# Mutating a nanobody against a DUF5004 protein

The target is a DUF5004 domain-containing protein from a Saprospiraceae bacterium.

Target sequence: MLLSCEDDISIPDGALQEQIVDLQGSWKVQQVILNGQDVTPLFDFGDIKLTLQMDQGPSDFQIETGDAPFPILTSGTWKYDDPVYPQSISFLSAQNERSVLLAEAPISGNTTFKISFSLGCEDNTYTYIFEKE

Starting nanobody, numbered sequentially along the chain: QVQLVESGGGLVQAGGSLRLSCAASGFTFSRNTMRWYRQAPGKEREWVAAISGRRGRTYYADSVKGRFTISRDNAKNTVYLQMNSLKPEDTAVYYCNVAIRGGPMDFYEYWGQGTQVTVSA

This is the structural model for those sequences.
Amino acid sequence: MLLSCEDDISIPDGALQEQIVDLQGSWKVQQVILNGQDVTPLFDFGDIKLTLQMDQGPSDFQIETGDAPFPILTSGTWKYDDPVYPQSISFLSAQNERSVLLAEAPISGNTTFKISFSLGCEDNTYTYIFEKE
Amino acid sequence: QVQLVESGGGLVQAGGSLRLSCAASGFTFSRNTMRWYRQAPGKEREWVAAISGRRGRTYYADSVKGRFTISRDNAKNTVYLQMNSLKPEDTAVYYCNVAIRGGPMDFYEYWGQGTQVTVSA
Repeated sequence: MLLSCEDDISIPDGALQEQIVDLQGSWKVQQVILNGQDVTPLFDFGDIKLTLQMDQGPSDFQIETGDAPFPILTSGTWKYDDPVYPQSISFLSAQNERSVLLAEAPISGNTTFKISFSLGCEDNTYTYIFEKE
Repeated sequence: QVQLVESGGGLVQAGGSLRLSCAASGFTFSRNTMRWYRQAPGKEREWVAAISGRRGRTYYADSVKGRFTISRDNAKNTVYLQMNSLKPEDTAVYYCNVAIRGGPMDFYEYWGQGTQVTVSA
């Protein structure tokens, strides 16, 4: 009998190995929301440029912020929590690590993505909306 | 050490113009976004306009777009607010503001003492 119980696996070969979400590119902040309020005019958030590199998965990032707030100020490496179904990304610079949520599930080929994070005990939730250059 | 000093307020008839100035010291002026706020009696302080330091981009509240112009002179460490087509509802104390970075997400706000603008009907 050539067919056994082994063919009930629904996961195709190669699909998991080749479906890493691709966020490679240069991303500029289009909009910043704080607790539901558009705060984009309060700083020049358009000075924020995040460059994400991929080398068979997340590799280096570069960050330019000007004078605008951003959770990390120095370039380094980045990673997903889960490269196939990411819910967060982490920026690693020197001995510092900063994690942010992906506010929407990212889709390879999209021209936007969103990160969010909260500060302090006051539930100040920031959402940064990036657009691909 | 950070100091912001507004001037140029006064009494003007509706339809008139005023130019406010804010002289700044104690920080790197050319790198920081400068802002104008205003507060009318019995109301909360509201944002009016901003100008970025690095690229000079300008931003305005909807209530003042097309009537107010923010500008800066980095050689004089001064930000300006040109107010045209003034209305009685523009009557307020106008404040200059800067937020200066202390950390990635940590900023310290500084305020001037304000200048009174009164627009008569």

All structures and binding effects are computed, not measured, and may be mistaken.

## Step 1

R35F in CDR1 with R57H in CDR2 is predicted to be strongly deleterious. In the starting binder, Arg35 hydrogen-bonds to the backbone of target Leu42, and Arg57 forms a salt bridge with target Asp44. The variant cannot be placed reliably, perhaps because phenylalanine cannot donate that hydrogen bond and histidine is mostly uncharged. The start remains the parent sequence.

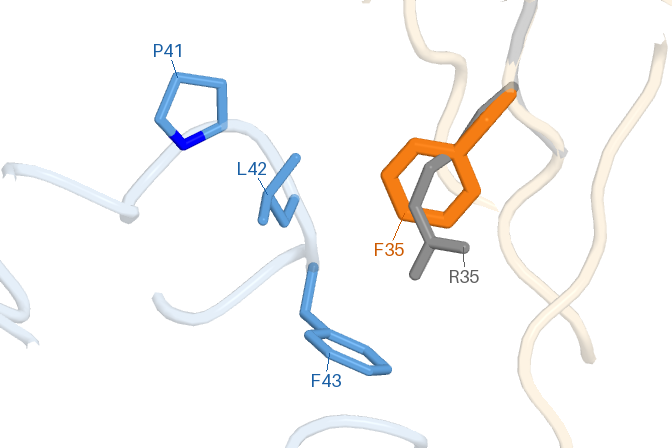
R35F overlaid on the earlier pose near target Pro41, Leu42 and Phe43, with the old side chain gray, the new orange and target residues blue. The close-ups each come from a single predicted structure, whose polar contacts are dashed; the description keeps to bonds found in a majority of the models.

## Step 2

The CDR3 mutations M105D and F107V give a large predicted loss and are dropped. Binder Met105 normally lies against the target's Pro69, Phe70, Pro71, Phe117, Leu119 and Tyr126, while Phe107 covers target Phe43 and Pro69. No dependable complex emerges. Burying a carboxylate in this hydrophobic patch is probably costly, as may be losing the ring.

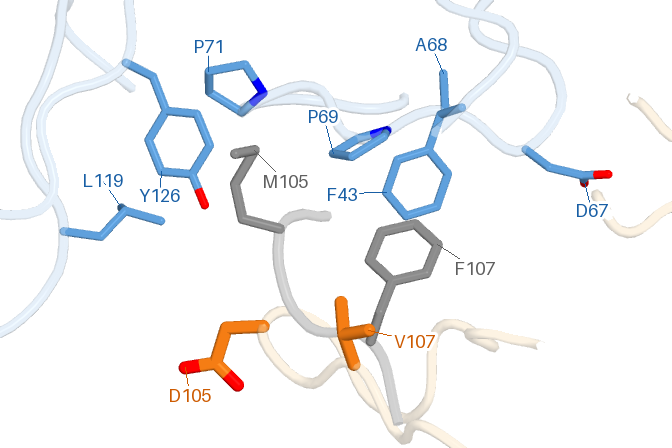
M105D and F107V overlaid on the earlier pose, near target Phe43, Pro69, Pro71 and Tyr126.

## Step 3

T33I with F107V is expected to reduce affinity, so neither is kept. Ile33 in CDR1 meets target Leu42 and Phe43 more fully than threonine does, but Val107 retains only target Phe43, giving up Pro69. An aromatic ring may be needed to span both, although polar contacts also rearrange elsewhere.

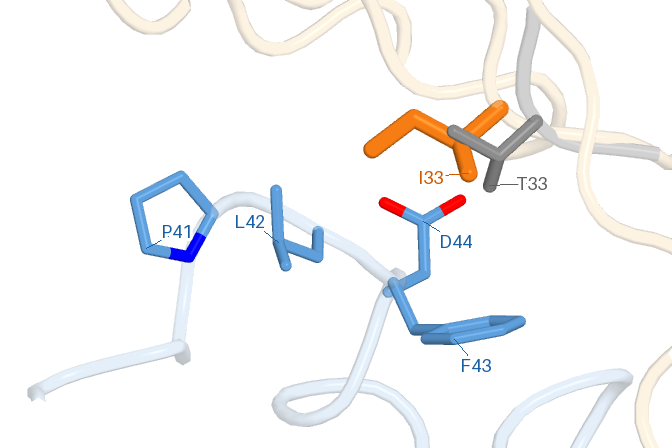
T33I beside target Leu42, Phe43 and Asp44.

## Step 4

Y59R plus R101N is computed to be highly unfavorable and is discarded. In the parent sequence, Tyr59 of CDR2 rests on target Pro41 and hydrogen-bonds to Asp44, while Arg101 of CDR3 bonds to the target backbone at Gly66 and Ala68. Asparagine may be too short to do likewise, but the variant's placement is uncertain.

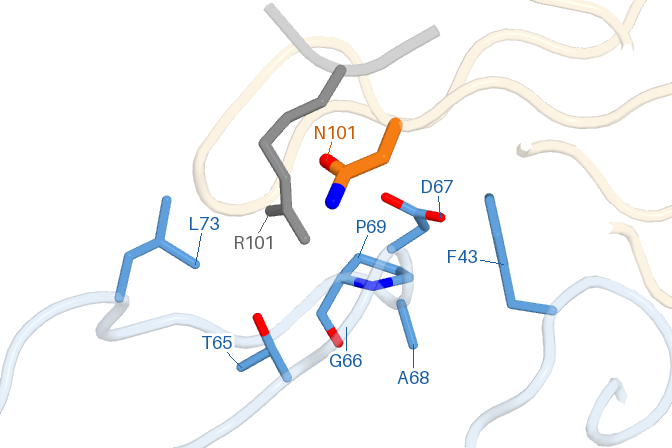
R101N near target Gly66, Ala68 and Leu73.

## Step 5

P104A with F107Y is predicted to be beneficial, and both enter the parent sequence. Binder Ala104 preserves proline's backbone hydrogen bond with target Phe70 and its contacts with Pro71 and Leu73. Tyr107 still spans target Phe43 and Pro69 and adds Leu42, while binder Arg101 gains a hydrogen bond to target Thr65. Broader aromatic coverage or a less constrained loop could be responsible.

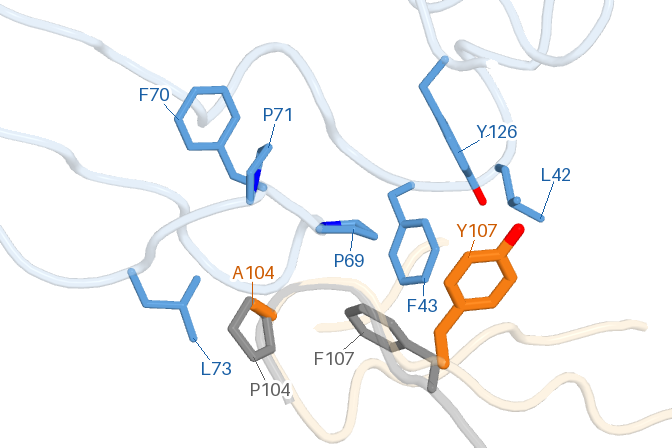
P104A and F107Y with target Leu42, Phe43, Pro69, Phe70 and Pro71.

## Step 6

Together, R35G and A99G are predicted to be neutral and are not adopted. Gly35 loses arginine's hold on target Leu42, and Gly99 in CDR3 only grazes the target's Leu42 and Phe43, which alanine contacts directly. New contacts may compensate: binder Tyr107 reaches target Tyr126, and binder Glu109 meets target Leu42.

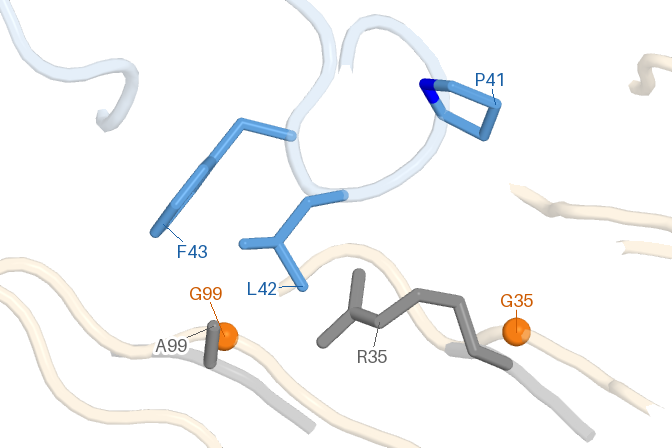
A99G and R35G beside target Pro41, Leu42 and Phe43.

## Step 7

The T33D, M105F variant is expected to be a much weaker binder and is set aside. In the parent sequence, Thr33 hydrogen-bonds to the backbone of target Asp44, whose charge might repel an aspartate. Rigid phenylalanine may also fit the hydrophobic patch less well than flexible methionine. There is no trustworthy pose to check either idea.

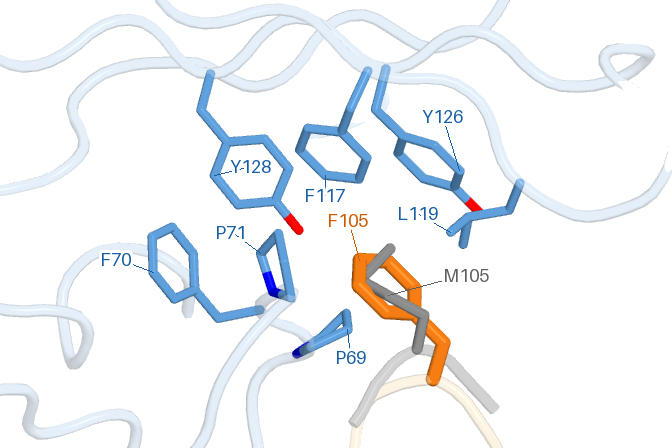
M105F among target Pro69, Phe70, Pro71, Phe117, Leu119 and Tyr126.

## Step 8

Combining T33V, G102P and A104P brings a large predicted loss, and none is retained. Valine cannot make binder Thr33's hydrogen bond, and the complex is not reliably modelled. Binder Gly102 has no lasting target contact and Pro104 is accommodated in the starting design, so proline at 102 may be distorting CDR3.

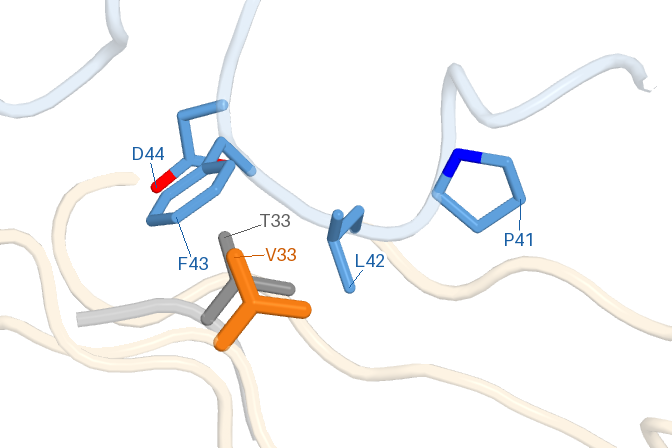
T33V near target Leu42, Phe43 and Asp44.

## Step 9

T33V with T58I is expected to enhance affinity, and both are carried forward. Val33 trades the hydrogen bond for van der Waals contact with target Phe43 and Asp44, and the backbones of binder Gly53 and Arg54 now bond to that aspartate. CDR2 position 58 stays off the target, so its contribution is unclear. Valine's acceptability here points toward the prolines in step 8.

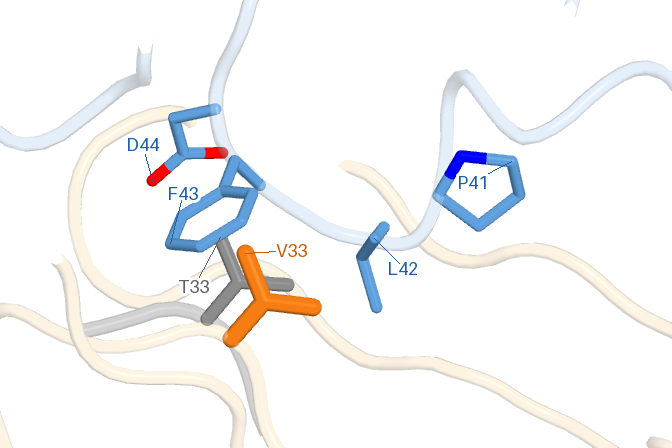
T33V with target Pro41, Leu42, Phe43 and Asp44.

## Step 10

R55V, Y59E and A99P are jointly computed to be favorable and join the parent sequence. Val55 in CDR2 surrenders a salt bridge to target Asp47 and a hydrogen bond to Gly46, but removes a positive charge near target Lys28. Glu59 keeps contact with target Pro41, and Pro99 keeps target Phe43 while losing Leu42. Binder Arg57 gains hydrogen bonds to the target backbone at Pro41 and Phe43. These bonds and the relieved repulsion may outweigh the losses.

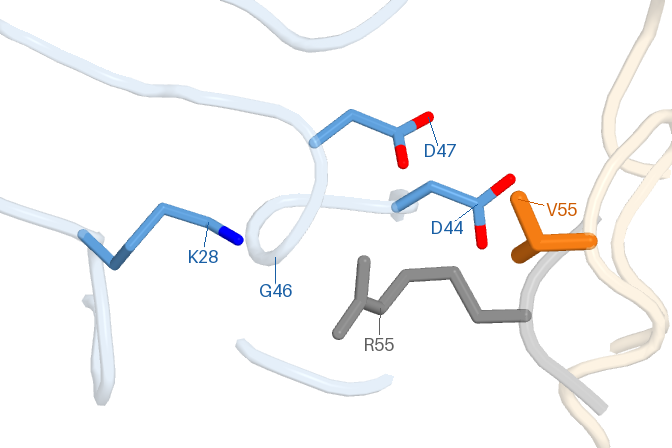
R55V near target Lys28, Asp44, Gly46 and Asp47.

## Step 11

N32R, G53L and Y108E leave predicted affinity essentially unchanged, so the parent sequence stands. Arg32 in CDR1 turns a glancing contact with target Asp67 into a salt bridge, while binder Leu53 and Glu108 have no stable partner on the target. The bridge may only repay the cost of desolvating its charges.

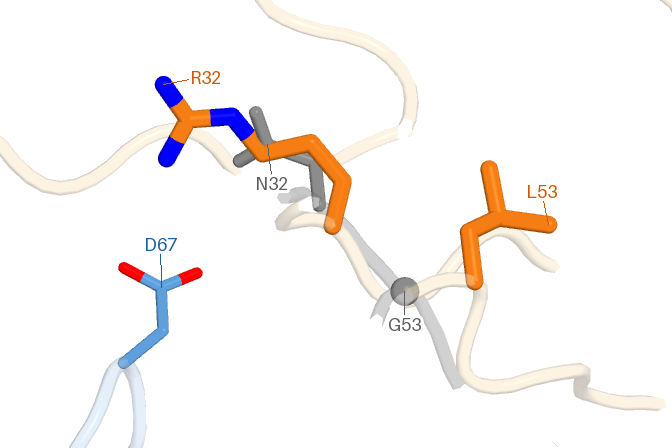
N32R and G53L with target Asp67.

## Step 12

N32R paired with G102L is predicted to be severely deleterious and is rejected. The binder shifts: Arg32 now pairs with target Glu18, Leu102 brushes target Pro83, and Arg57 loses its bond to the backbone of target Pro41. Replacing glycine may alter the CDR3 shape that supports the earlier pose.

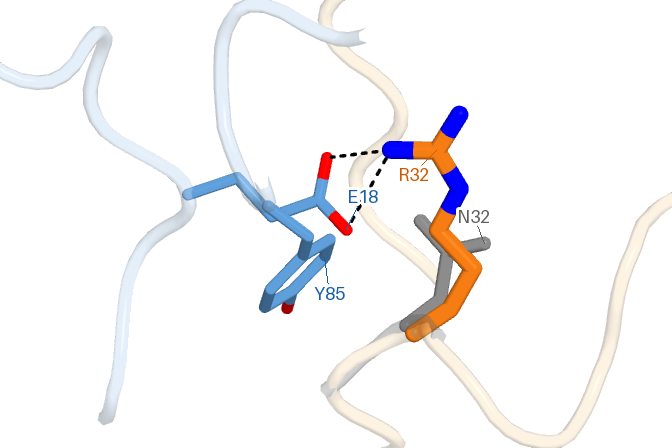
N32R near target Glu18 and Tyr85, with the old binder overlaid on the new pose.

## Step 13

N32R with Y108E is computed to be neutral, and neither is taken up. Arg32 again bridges to target Asp67, and position 108 in CDR3 stays clear of the target. Comparison with step 11 suggests that G53L matters little in this setting.

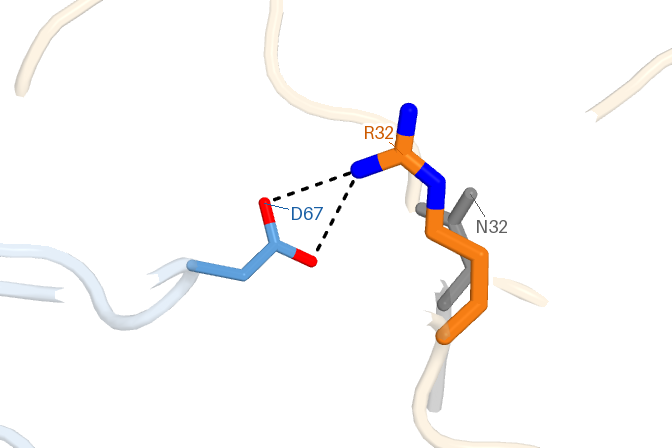
N32R beside target Asp67.

## Step 14

G102L with Y108E is a predicted loss and is not kept. Neither position engages the target before or after, yet binder Arg35 loses its bond to target Leu42, and framework Trp47 leaves target Pro41 and Leu42. Since Y108E appears in neutral variants, an indirect effect of losing Gly102 seems likelier.

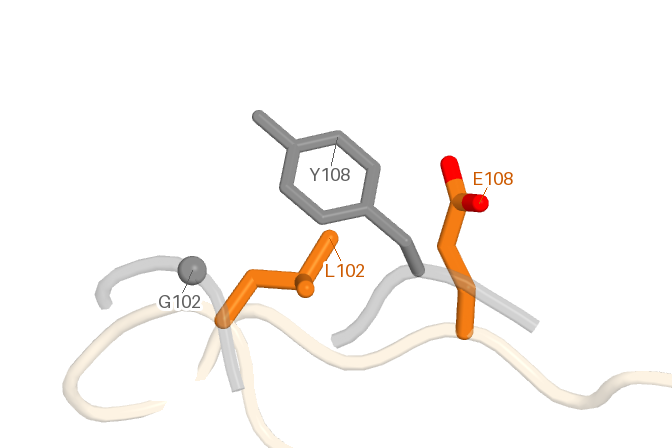
G102L and Y108E, with no target residue close enough to draw.

## Step 15

With R35F and G53H, the nanobody is expected to be a weaker binder, and the parent sequence holds. Phe35 exchanges arginine's hydrogen bond for nonpolar contact with target Leu34, Leu42 and Phe43, while His53 finds no partner. The pose moves, separating binder Trp47 from target Pro41 and Leu42 and breaking the bond from binder Ser52 to target Asp44. The added hydrophobic contact apparently fails to compensate.

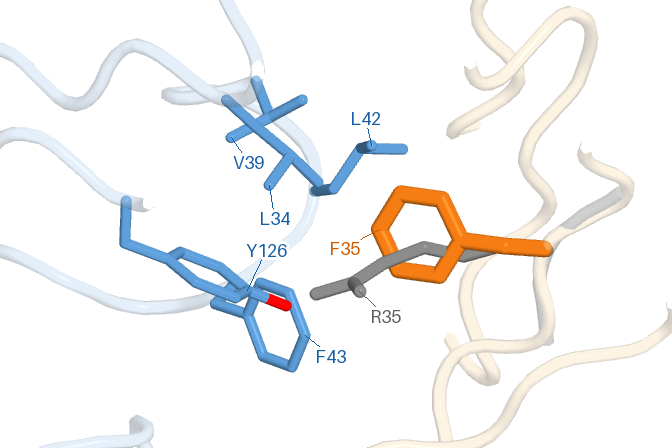
R35F near target Leu34, Leu42 and Phe43, with the old binder overlaid on the new pose.

## Step 16

V55R plus M105L is computed to be unfavorable and is dropped. The restored Arg55 does not recover its salt bridge to target Asp47. Leu105 keeps most of methionine's hydrophobic neighbors but misses target Tyr126, suggesting that a longer, unbranched chain fits better, though either mutation could contribute.

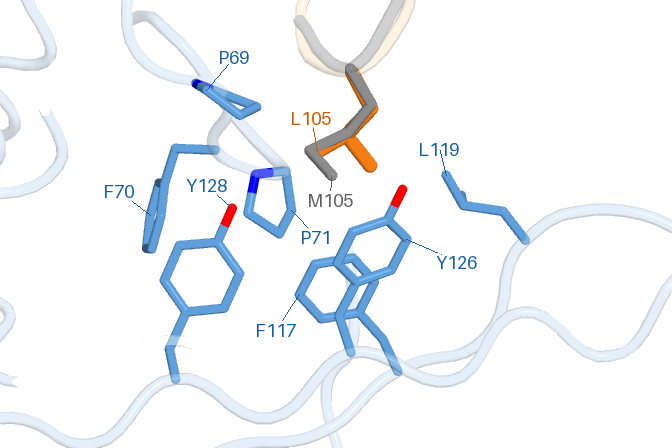
M105L among target Pro69, Phe70, Pro71, Phe117, Leu119 and Tyr126.

## Step 17

V33H and S52R are expected to reduce affinity sharply and are discarded. Both add contacts: His33 bonds to the backbone of target Leu42, and Arg52 replaces serine's hydrogen bond with salt bridges to target Asp44 and Asp47. However, binder Arg57 loses its bonds to the target backbone at Pro41 and Phe43. The bulkier residues may crowd out a more valuable interaction.

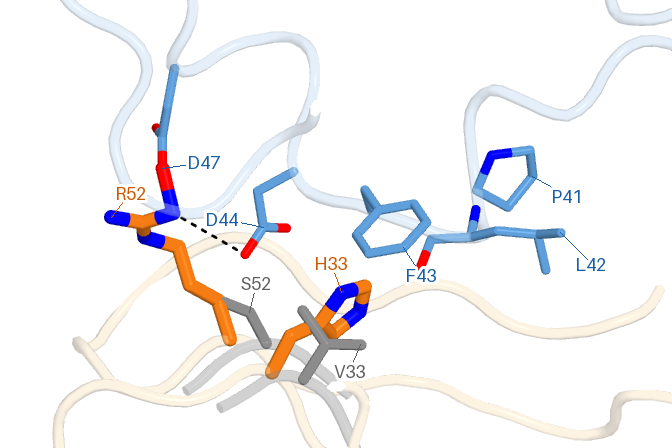
V33H and S52R near target Leu42, Phe43, Asp44 and Asp47.

## Step 18

N32R, G53L and G102L produce a large predicted loss and are not adopted. These binder positions have little or no target contact in the parent sequence, and the variant has no reliable placement. Because N32R and G53L are tolerated in step 11, suspicion again falls on replacing Gly102.

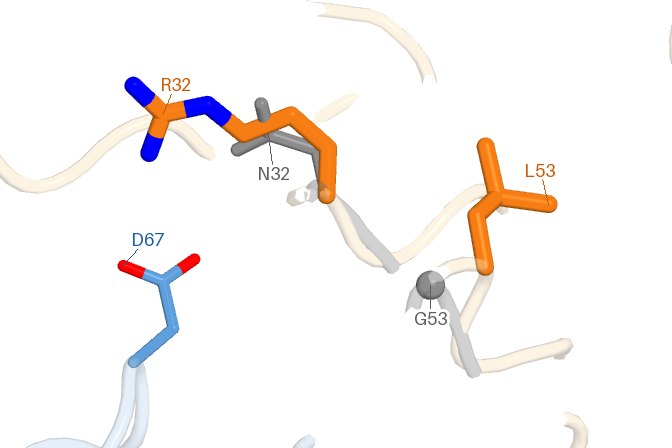
N32R and G53L overlaid on the earlier pose, near target Asp67.

## The resulting design

The best design comes from step 10 and is predicted to be a far stronger binder than the start. It carries T33V, R55V, T58I, Y59E, A99P, P104A and F107Y.

Final sequence: QVQLVESGGGLVQAGGSLRLSCAASGFTFSRNVMRWYRQAPGKEREWVAAISGRVGRIEYADSVKGRFTISRDNAKNTVYLQMNSLKPEDTAVYYCNVPIRGGAMDYYEYWGQGTQVTVSA

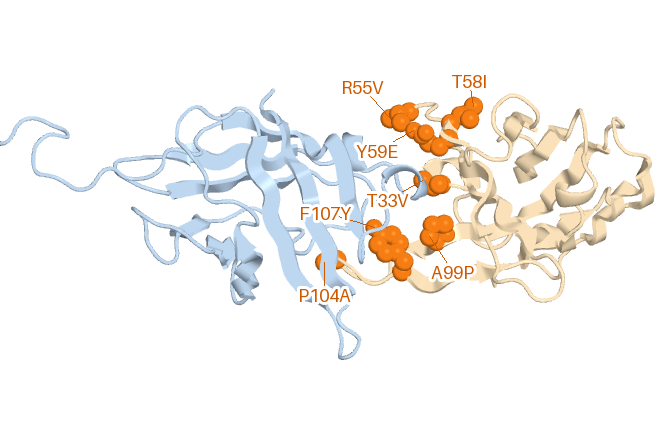
The final complex, with the target pale blue, the binder pale orange and side chains that differ from the start as orange spheres.

## What the predictions favor

The predictions favor a CDR3 that covers the target's hydrophobic patch. Flexible, nonpolar Met105 reaches from target Pro69, Phe70 and Pro71 to Phe117, Leu119 and Tyr126, and an aromatic residue at binder position 107 spans target Phe43 and Pro69. Small Ala104 pairs its backbone with target Phe70, while long Arg101 donates hydrogen bonds to target Thr65, Gly66 and Ala68.

Along target Pro41 to Asp44, they favor hydrogen bonds from binder Arg57, Ser52 and Arg35, although Arg35 can be lost alongside A99G with little change. Binder Trp47 and compact residues at 33 and 99 supply nonpolar contact.

Because mutations come in groups, individual preferences remain inferences. The predictions argue against replacing binder Gly102 or Met105, shrinking the ring at 107, putting phenylalanine at 35, or crowding 33 and 52 with large side chains. An extra salt bridge brings no assured predicted gain, especially when existing hydrogen bonds to the target backbone are lost.